# An antibody at the strands of Cse60

Let us begin with an arginine. It sits on a strand of our target, the sporulation protein Cse60 from Nitrosocosmicus, and both chains of our starting antibody Fv reach it with acidic side chains.

Here is the target: MNMTRVKIYHNQQLSDLEKNINEFLKKEEVRRLIDVKFIANSQNDVENYAALILYEENMNPDKEDPQIYE

And here is the starting antibody: VH: QVQLVQSGAEVKKPGSSVKVSCKASGGTFSKHFISWVRQAPGQGLEWMGGIILLIGFINYAQKFQGRVTITADESTSTAYMELSSLRSEDTAVYYCARQPVKEEEDSLEYFPAFDIWGQGTTVTVSS VL: QSALTQPASVSASPGQSITISCTGTSSDTGILGAVSWYQQHPGKAPKLLIFDVIRRHSGVSHRFSGSKSGNTASLTISGLQAEDEADYYCASINSDLVYVFGTGTKVTVL

This is the structural model for those sequences.
């Protein structure tokens, strides 16, 4: 069963963000990339970068229901 | 426990604007995706847009692009939706709702669903 | 624009099972990958029943189950009870990160 997920990475350095995105897309659980949204903003002269990754999850792992509540 | 508490009912004239608030209690406000959903009398649910304050992400449904503004204030844990150029068809109950998030060491994972809803704010547009 | 189509109404007697369909367009690939279902009683906010197509939200009766096949997601209510009389909505996120609600289904318990 194909499930859609959203993953967010948030970094102050663009190179770290790029690395996180590339490493995530290599993971076995990522079946298909659907979209990536980039966000860059400046707060108190500090650049912040984020990516929202919309992807399909591989249905393989026999997983217990995760705690999705903090 | 997390709750979303919305501002009270409003009566507005056509052509004016309305701003509805949604205050979150409990949990980390800025990391959650807070959405606005409306429902006209006897009609279905309609997603308007949403915000993730932590990363400055804002997205709107095309139908509302240009008339809706969604903002948030971390210090008060409050999201806002402002709808301008009101018409009679904007008469509806306006809900805020939040999407579950799983916090991981270097990322956030979102489950596309709305697990907590505000009580709703009735906005009536009449002359 | 993405659309999720539901039957306008479904009815059955107490104890029976019903199925509510939620059909996406064939051109909107992936829209059924994150289907959630909501129950709404009159005058109340919607309540999450099912997320991730098949997973019951905490505290939701096992009488509610979700599935999908092809371009259609389905909510099944088994052992229908009077309290199940409500409006039901599917929803999902599309490829532009925009949420879309289904057209809604009124369930009547005869």
């Amino acid at each position: 069963m194909n499930m859609t997920r959203v993953k967010i990475y948030h970094n102050q350095q663009l190179s770290d963000l790029e690395k996180n995105i590339n490493e995530f897309l290599k993971k076995e659980e990522v079946r298909r990339l659907i979209d990536v949204k980039f966000i860059a903003n400046s707060q108190n002269d500090v650049e912040n970068y984020a990516a929202l990754i919309l992807y399909e999850e591989n249905m393989n792992p026999d997983k217990e229901d995760p705690q999705i509540y903090e | 426990q997390v709750q979303l508490v919305q501002s009270g009912a409003e009566v507005k004239k056509p052509g004016s604007s309305v701003k509805v608030s949604c205050k979150a209690s409990g949990g980390t406000f800025s990391k959650h995706f807070i959405s606005w959903v409306r429902q006209a009398p006897g009609q279905g649910l309609e997603w308007m847009g949403g915000i993730i304050l932590l990363i400055g992400f804002i997205n709107y449904a095309q139908k509302f692009q240009g008339r809706v503004t969604i903002t948030a204030d971390e210090s008060t844990s409050t999201a806002y939706m402002e709808l301008s150029s009101l018409r009679s068809e904007d008469t509806a109950v306006y809900y805020c709702a939040r999407q579950p998030v799983k916090e991981e060491e270097d990322s956030l994972e979102y489950f596309p669903a709305f697990d907590i809803w505000g009580q709703g704010t009735t906005v009536t547009v009449s002359s | 624009q993405s659309a999720l189509t539901q039957p306008a109404s479904v009815s059955a007697s107490p104890g029976q099972s019903i199925t509510i369909s939620c059909t996406g367009t064939s051109s909107d690939t992936g829209i059924l990958g994150a289907v959630s279902w909501y129950q709404q009683h009159p005058g109340k906010a919607p309540k999450l029943l099912i997320f991730d197509v098949i997973r019951r939200h905490s505290g939701v009766s096992h009488r509610f189950s979700g599935s999908k096949s092809g371009n259609t997601a389905s909510l099944t209510i088994s052992g229908l009870q009077a309290e199940d009389e409500a409006d039901y909505y599917c929803a999902s996120i599309n490829s532009d990160l925009v949420y879309v609600f289904g057209t809604g289904t009124k369930v009547t318990v005869l």

Every structure and outcome we discuss is a model's prediction, with no experiment behind it. Antibody residues carry H: or L: for the heavy or light chain, target residues have no prefix, and numbering is sequential along each chain.

Our arginine is R5, paired with H:E109 and L:D52. Beside it, CDR-H3 makes backbone hydrogen bonds to V6 and I8. We compare each variant with the reference, the best design so far, and keep substitutions only when they are favored.

## H:I55->N

We start with H:I55->N in CDR-H2, and the calculation disfavors it. The isoleucine rests against I8, H10, I39, A50 and L52, while the asparagine variant cannot be placed reliably on the target. A polar amide probably suits this largely hydrophobic patch poorly.

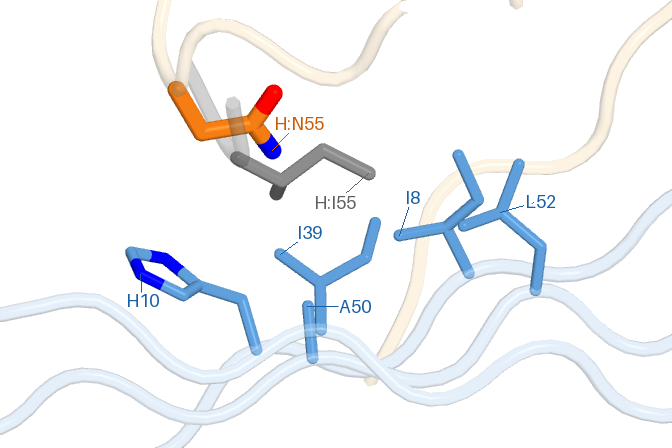
H:I55->N is overlaid on the reference pose near I8, H10, I39, A50 and L52, with the old side chain gray, the new one orange and target residues blue. Here and below, any dashes link polar atoms that lie close in one sampled model; the discussion ignores those that don't recur across predictions.

## H:D106->Y, H:P112->L, L:I54->Y and L:L97->F

Together, H:D106->Y, H:P112->L, L:I54->Y and L:L97->F are neither favored nor disfavored. H:Y106 gains a backbone hydrogen bond with H10, H:L112 settles against T4 and V6, and L:Y54 trades M1 for M3. In CDR-L3, L:F97 keeps K37, L52 and L54 and adds V6, D35 and I53. The extra contact brings no predicted advantage.

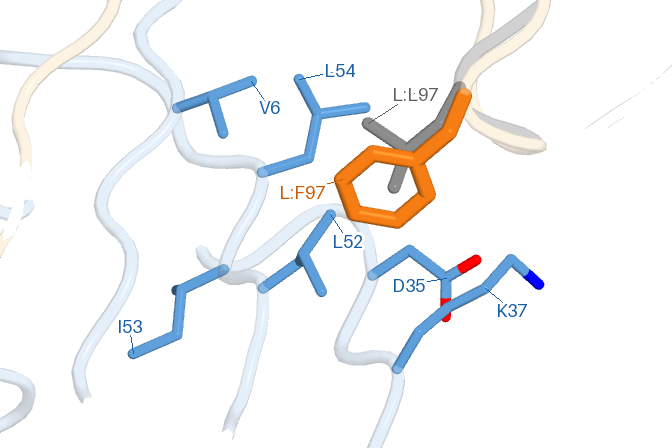
L:L97->F is shown with V6, D35, K37, L52, I53 and L54.

## L:N94->S

The calculation is indifferent to L:N94->S. Either small polar side chain only grazes L54, so this CDR-L3 position seems to have little at stake.

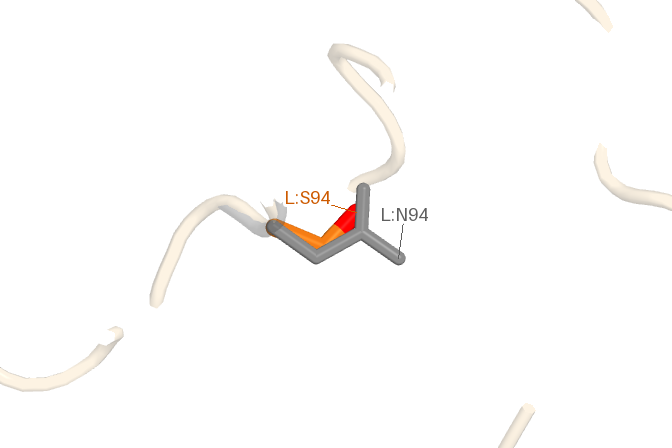
L:N94->S appears with no target residue near enough to draw.

## H:Y110->D

H:Y110->D comes out level with the reference. Aspartate gives up the tyrosine's packing against I8, but still contacts V6 and keeps the backbone hydrogen bond to it. We can infer that the main chain matters more than the ring at this point in CDR-H3.

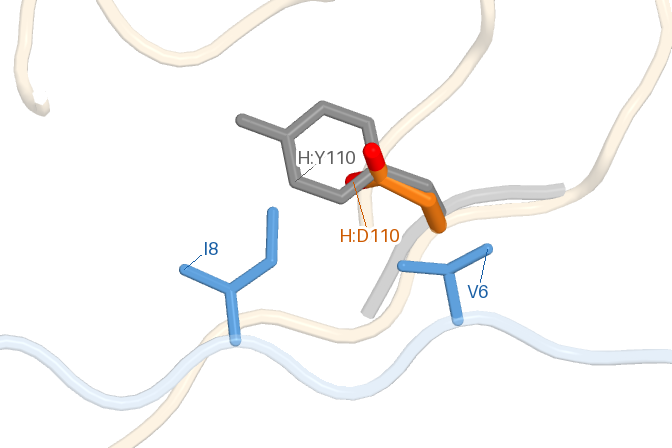
H:Y110->D is shown beside V6 and I8.

## H:S107->T and L:L97->I

The pair H:S107->T and L:L97->I is disfavored. Threonine lies against K7 and Y9 just as serine does, but L:I97 loses L54, and elsewhere H:I55 loses H10. Both new side chains branch close to the backbone, which may fit awkwardly, though we cannot separate their effects.

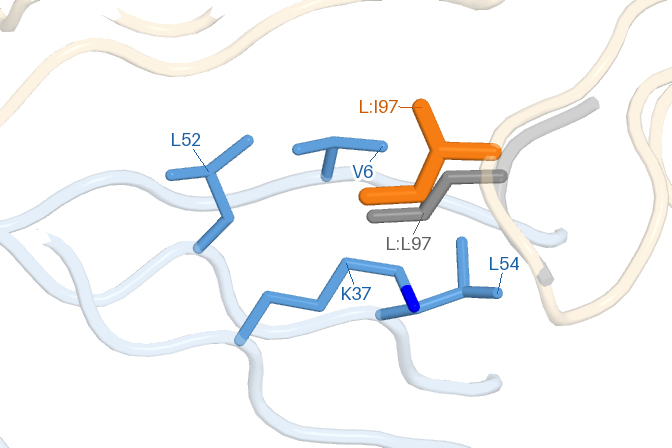
L:L97->I is shown among V6, K37, L52 and L54.

## H:F111->G

With H:F111->G, the calculation shows no real preference. The ring that leans on R5 is gone, and glycine merely brushes Y69. Elsewhere, L:G33 loses its backbone bond to T4 and H:I55 loses H10, while H:L108 picks up H10 and L:R55 leaves the like-charged R5 to bond with the backbone of K63. These shifts may cancel out.

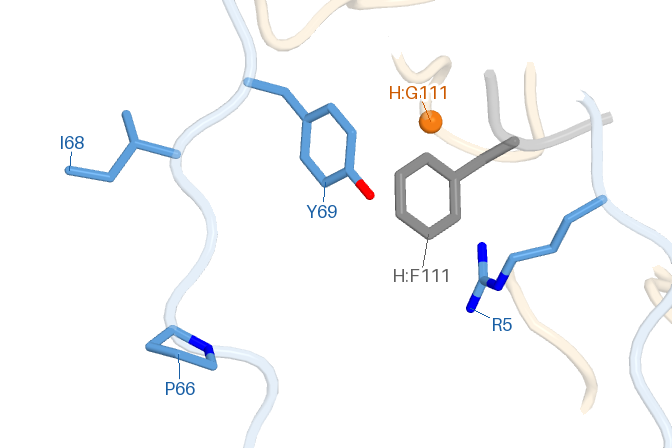
H:F111->G appears with R5, P66, I68 and Y69.

## L:F51->L

L:F51->L, a framework substitution, is also about neutral. Leucine reaches P66 where phenylalanine has no lasting contact, H:P112 gains T4, and L:R55 gains M59. These additions apparently count for little.

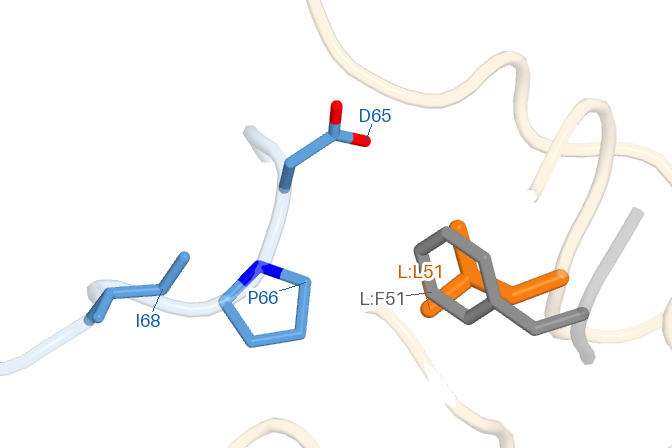
L:F51->L is shown near D65, P66 and I68.

## H:P100->V, H:S107->D, H:Y110->K and H:F111->L

Now take H:P100->V, H:S107->D, H:Y110->K and H:F111->L, a CDR-H3 combination that the calculation disfavors. The original residues cover I68 and the strand from R5 to Y9, but the variant has no dependable pose for comparison. A new lysine near R5 and K7 could be repelled, though that is only a guess.

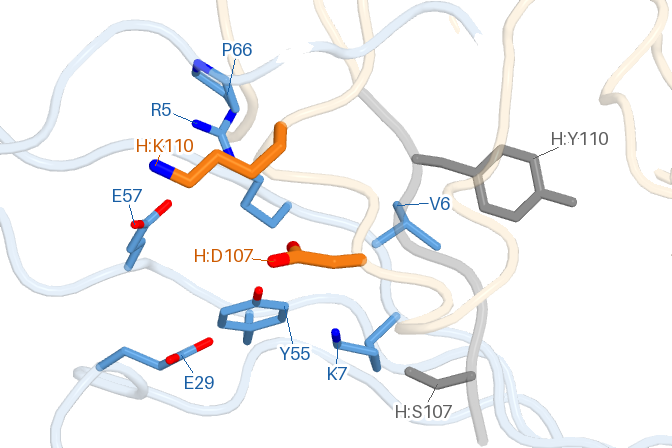
H:Y110->K and H:S107->D are overlaid on the reference pose with R5, V6, K7, E29, Y55, E57 and P66.

## H:I52->L and L:H57->F

H:I52->L with L:H57->F leaves the prediction essentially unchanged. In CDR-H2, H:L52 skims I8 much as isoleucine does, and H:F33 gains contact there. The CDR-L2 position makes no sustained contact with either ring. Our reference is still the starting design.

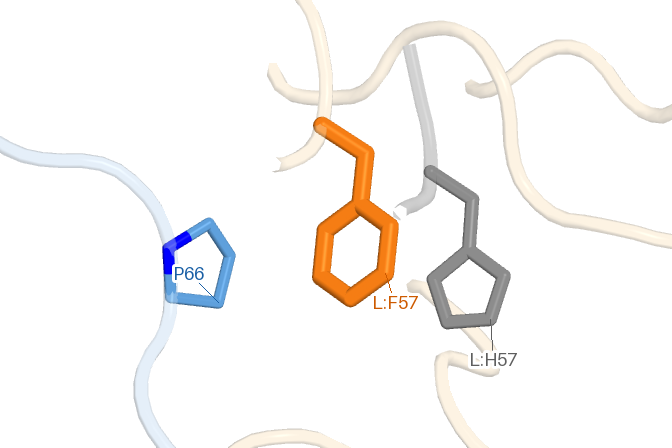
L:H57->F is shown with P66.

## H:V101->Y and L:G33->N

H:V101->Y with L:G33->N is favored by the calculation. In CDR-L1, asparagine retains glycine's backbone bond to T4, adds packing against N2 and M3, and hydrogen-bonds to E56. H:Y101 only shifts a glancing contact from I68 to P66 and Q67. Around them, H:P100 gains P66, H:D106 gains Y9 and H:E109 packs against K7, while H:I55 loses L52 and L:I54 loses M1.

An amide is a natural partner for a carboxylate, so asparagine offers a plausible explanation, but this variant does not isolate it. Both substitutions enter the reference.

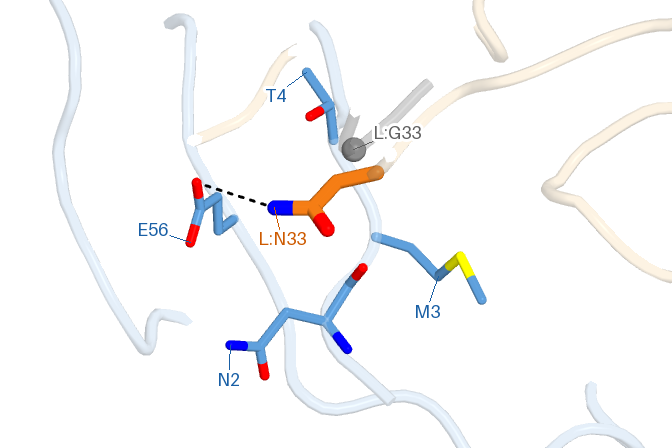
L:G33->N is shown with N2, M3, T4 and E56.

## H:F111->I

The calculation favors H:F111->I on its own, and we carry it forward. Both side chains lie against R5 and P66, so the direct contacts do not tell us why. Perhaps a smaller aliphatic group lets the neighbors settle differently: H:S107 regains K7 and L:I54 regains M1, although some packing against P66 and M3 disappears.

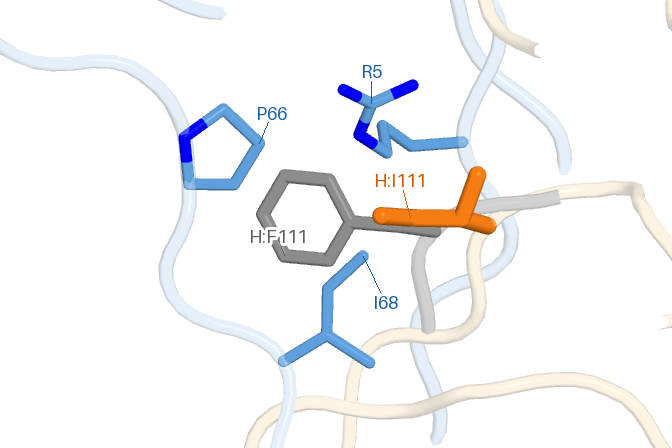
H:F111->I appears beside R5, P66 and I68.

## H:K102->E, H:S107->A, H:L108->I and H:I111->V

As a group, H:K102->E, H:S107->A, H:L108->I and H:I111->V are favored, giving us a new reference. H:E102 meets P66, whereas lysine has no stable partner. The others keep their contacts: H:A107 with K7 and Y9, H:I108 with I8, and H:V111 with R5 and P66. Isoleucine's taste for extended backbones might support the pairing with I8, but the credit belongs to the whole set.

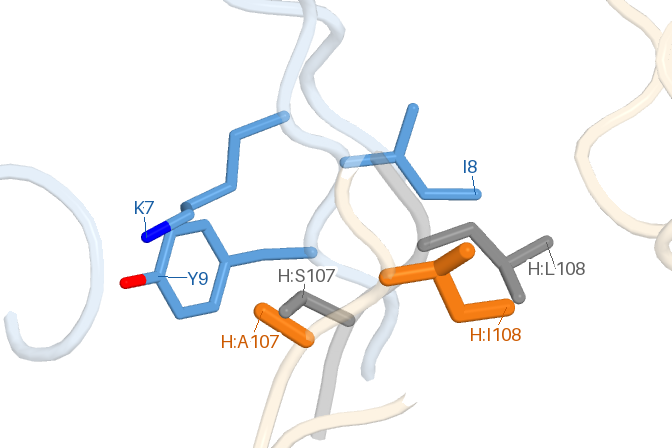
H:S107->A and H:L108->I are shown along K7, I8 and Y9.

## H:D106->E

H:D106->E makes no appreciable difference to the calculation. The longer acid exchanges packing against Y9 for a hydrogen bond to N20, on a helix. It looks like an even trade, and aspartate stays.

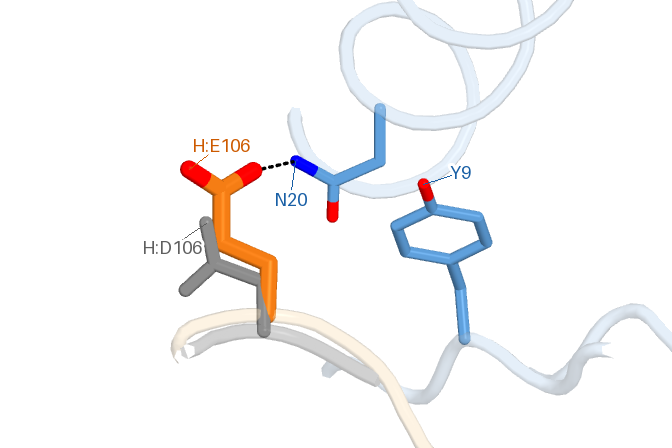
H:D106->E is shown with Y9 and N20.

## H:D106->A, L:G30->L, L:D52->L and L:H57->I

The calculation strongly disfavors H:D106->A, L:G30->L, L:D52->L and L:H57->I together. H:A106 holds on to Y9, while L:L30 and L:I57 add packing against I34 and I68, respectively. But look at our arginine. L:L52 still touches M3 yet cannot form the salt bridge to R5, and H:V111 loses R5 too.

Removing a countercharge is a likely cost, even though H:E109 now pairs with R5. CDR-H2 also loses contacts with I8 and H10, so we cannot settle on a single cause.

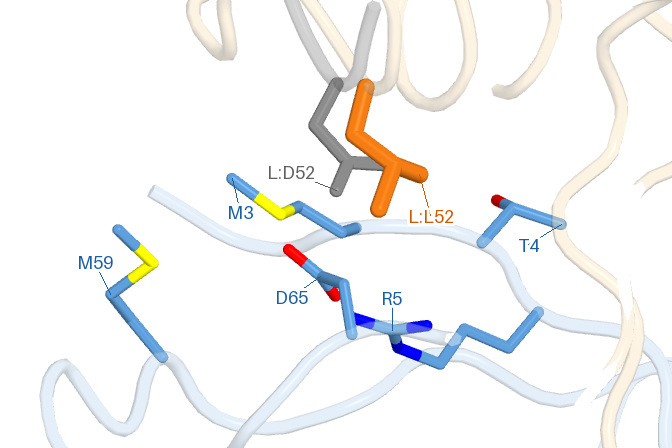
L:D52->L is shown among M3, T4, R5, M59 and D65.

## H:F57->L, H:D106->G, L:N33->G and L:H57->P

The variant with H:F57->L, H:D106->G, L:N33->G and L:H57->P is disfavored by a wide margin. H:L57 keeps I39 but loses L52, H:G106 has only a faint hold on Y9, and H:Y110 stops packing against V6. L:G33 bonds to the backbone of T4 but gives up E56, while L:P57 gains I68. Thinner packing, the lost E56 bond and more flexible loops could all contribute.

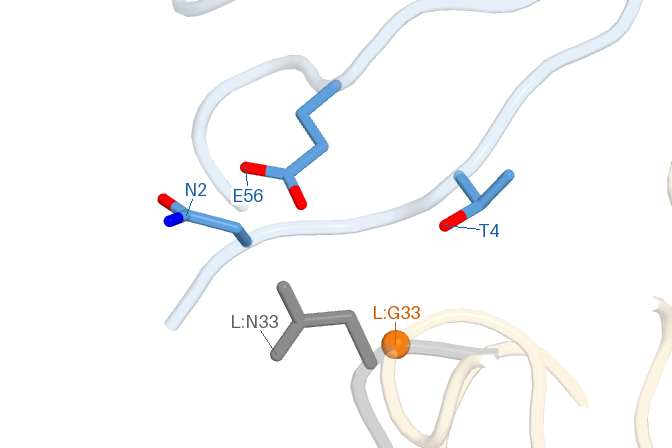
L:N33->G appears with N2, T4 and E56.

## H:I108->L and H:V111->F

H:I108->L and H:V111->F restore the starting residues, and the calculation disfavors the pair. Their contacts with I8, R5 and P66 persist and offer no explanation. Elsewhere, H:I55 loses H10 and L:I54 loses M1, while H:E109 pairs with R5 and L:N33 bonds to T4. The result agrees with the earlier preference for isoleucine over phenylalanine at H:111, though H:108 may contribute.

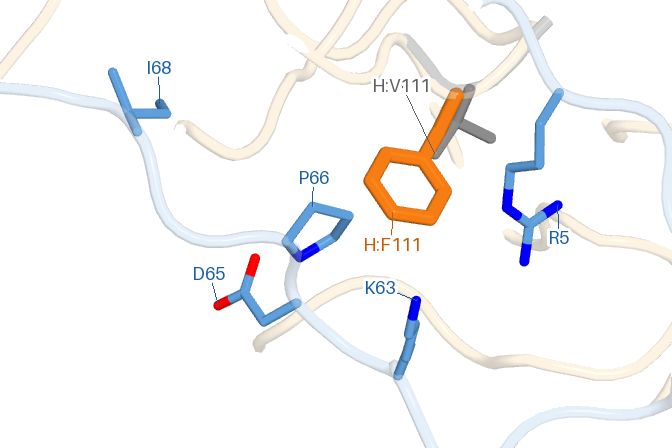
H:V111->F is shown with R5, K63, D65, P66 and I68.

## The design with H:V101->Y, H:K102->E, H:S107->A, H:L108->I, H:F111->V and L:G33->N

These substitutions make up our best design overall. The calculation strongly favors it over the start and predicts its interface with confidence.

Here is its sequence: VH: QVQLVQSGAEVKKPGSSVKVSCKASGGTFSKHFISWVRQAPGQGLEWMGGIILLIGFINYAQKFQGRVTITADESTSTAYMELSSLRSEDTAVYYCARQPYEEEEDAIEYVPAFDIWGQGTTVTVSS VL: QSALTQPASVSASPGQSITISCTGTSSDTGILNAVSWYQQHPGKAPKLLIFDVIRRHSGVSHRFSGSKSGNTASLTISGLQAEDEADYYCASINSDLVYVFGTGTKVTVL

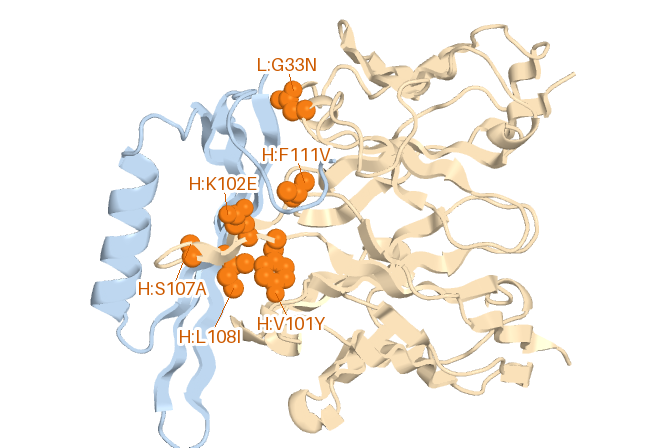
The whole final complex has the target in pale blue, the antibody in pale orange, and side chains that differ from the start as orange spheres.

So what does Cse60 want from a binder? The predictions favor a CDR-H3 whose backbone pairs with I8 and V6 through H:108 and H:110, followed by a compact aliphatic residue at H:111 against R5 and P66. They favor hydrophobic side chains at H:55 and H:57 over I39 and L52, with leucine at L:97 reaching K37, L52 and L54. The favored design also places acids at L:52 for R5 and at H:104 and H:109 for K7, and an amide at L:33 for E56, though none of these is tested alone.

The predictions argue against a polar amide at H:55 and, from combined substitutions, against stripping the acid from L:52 or trimming H:57 and L:33. They also give little reward for simply adding contact, so ask of each new side chain whether its chemistry suits the surface it meets.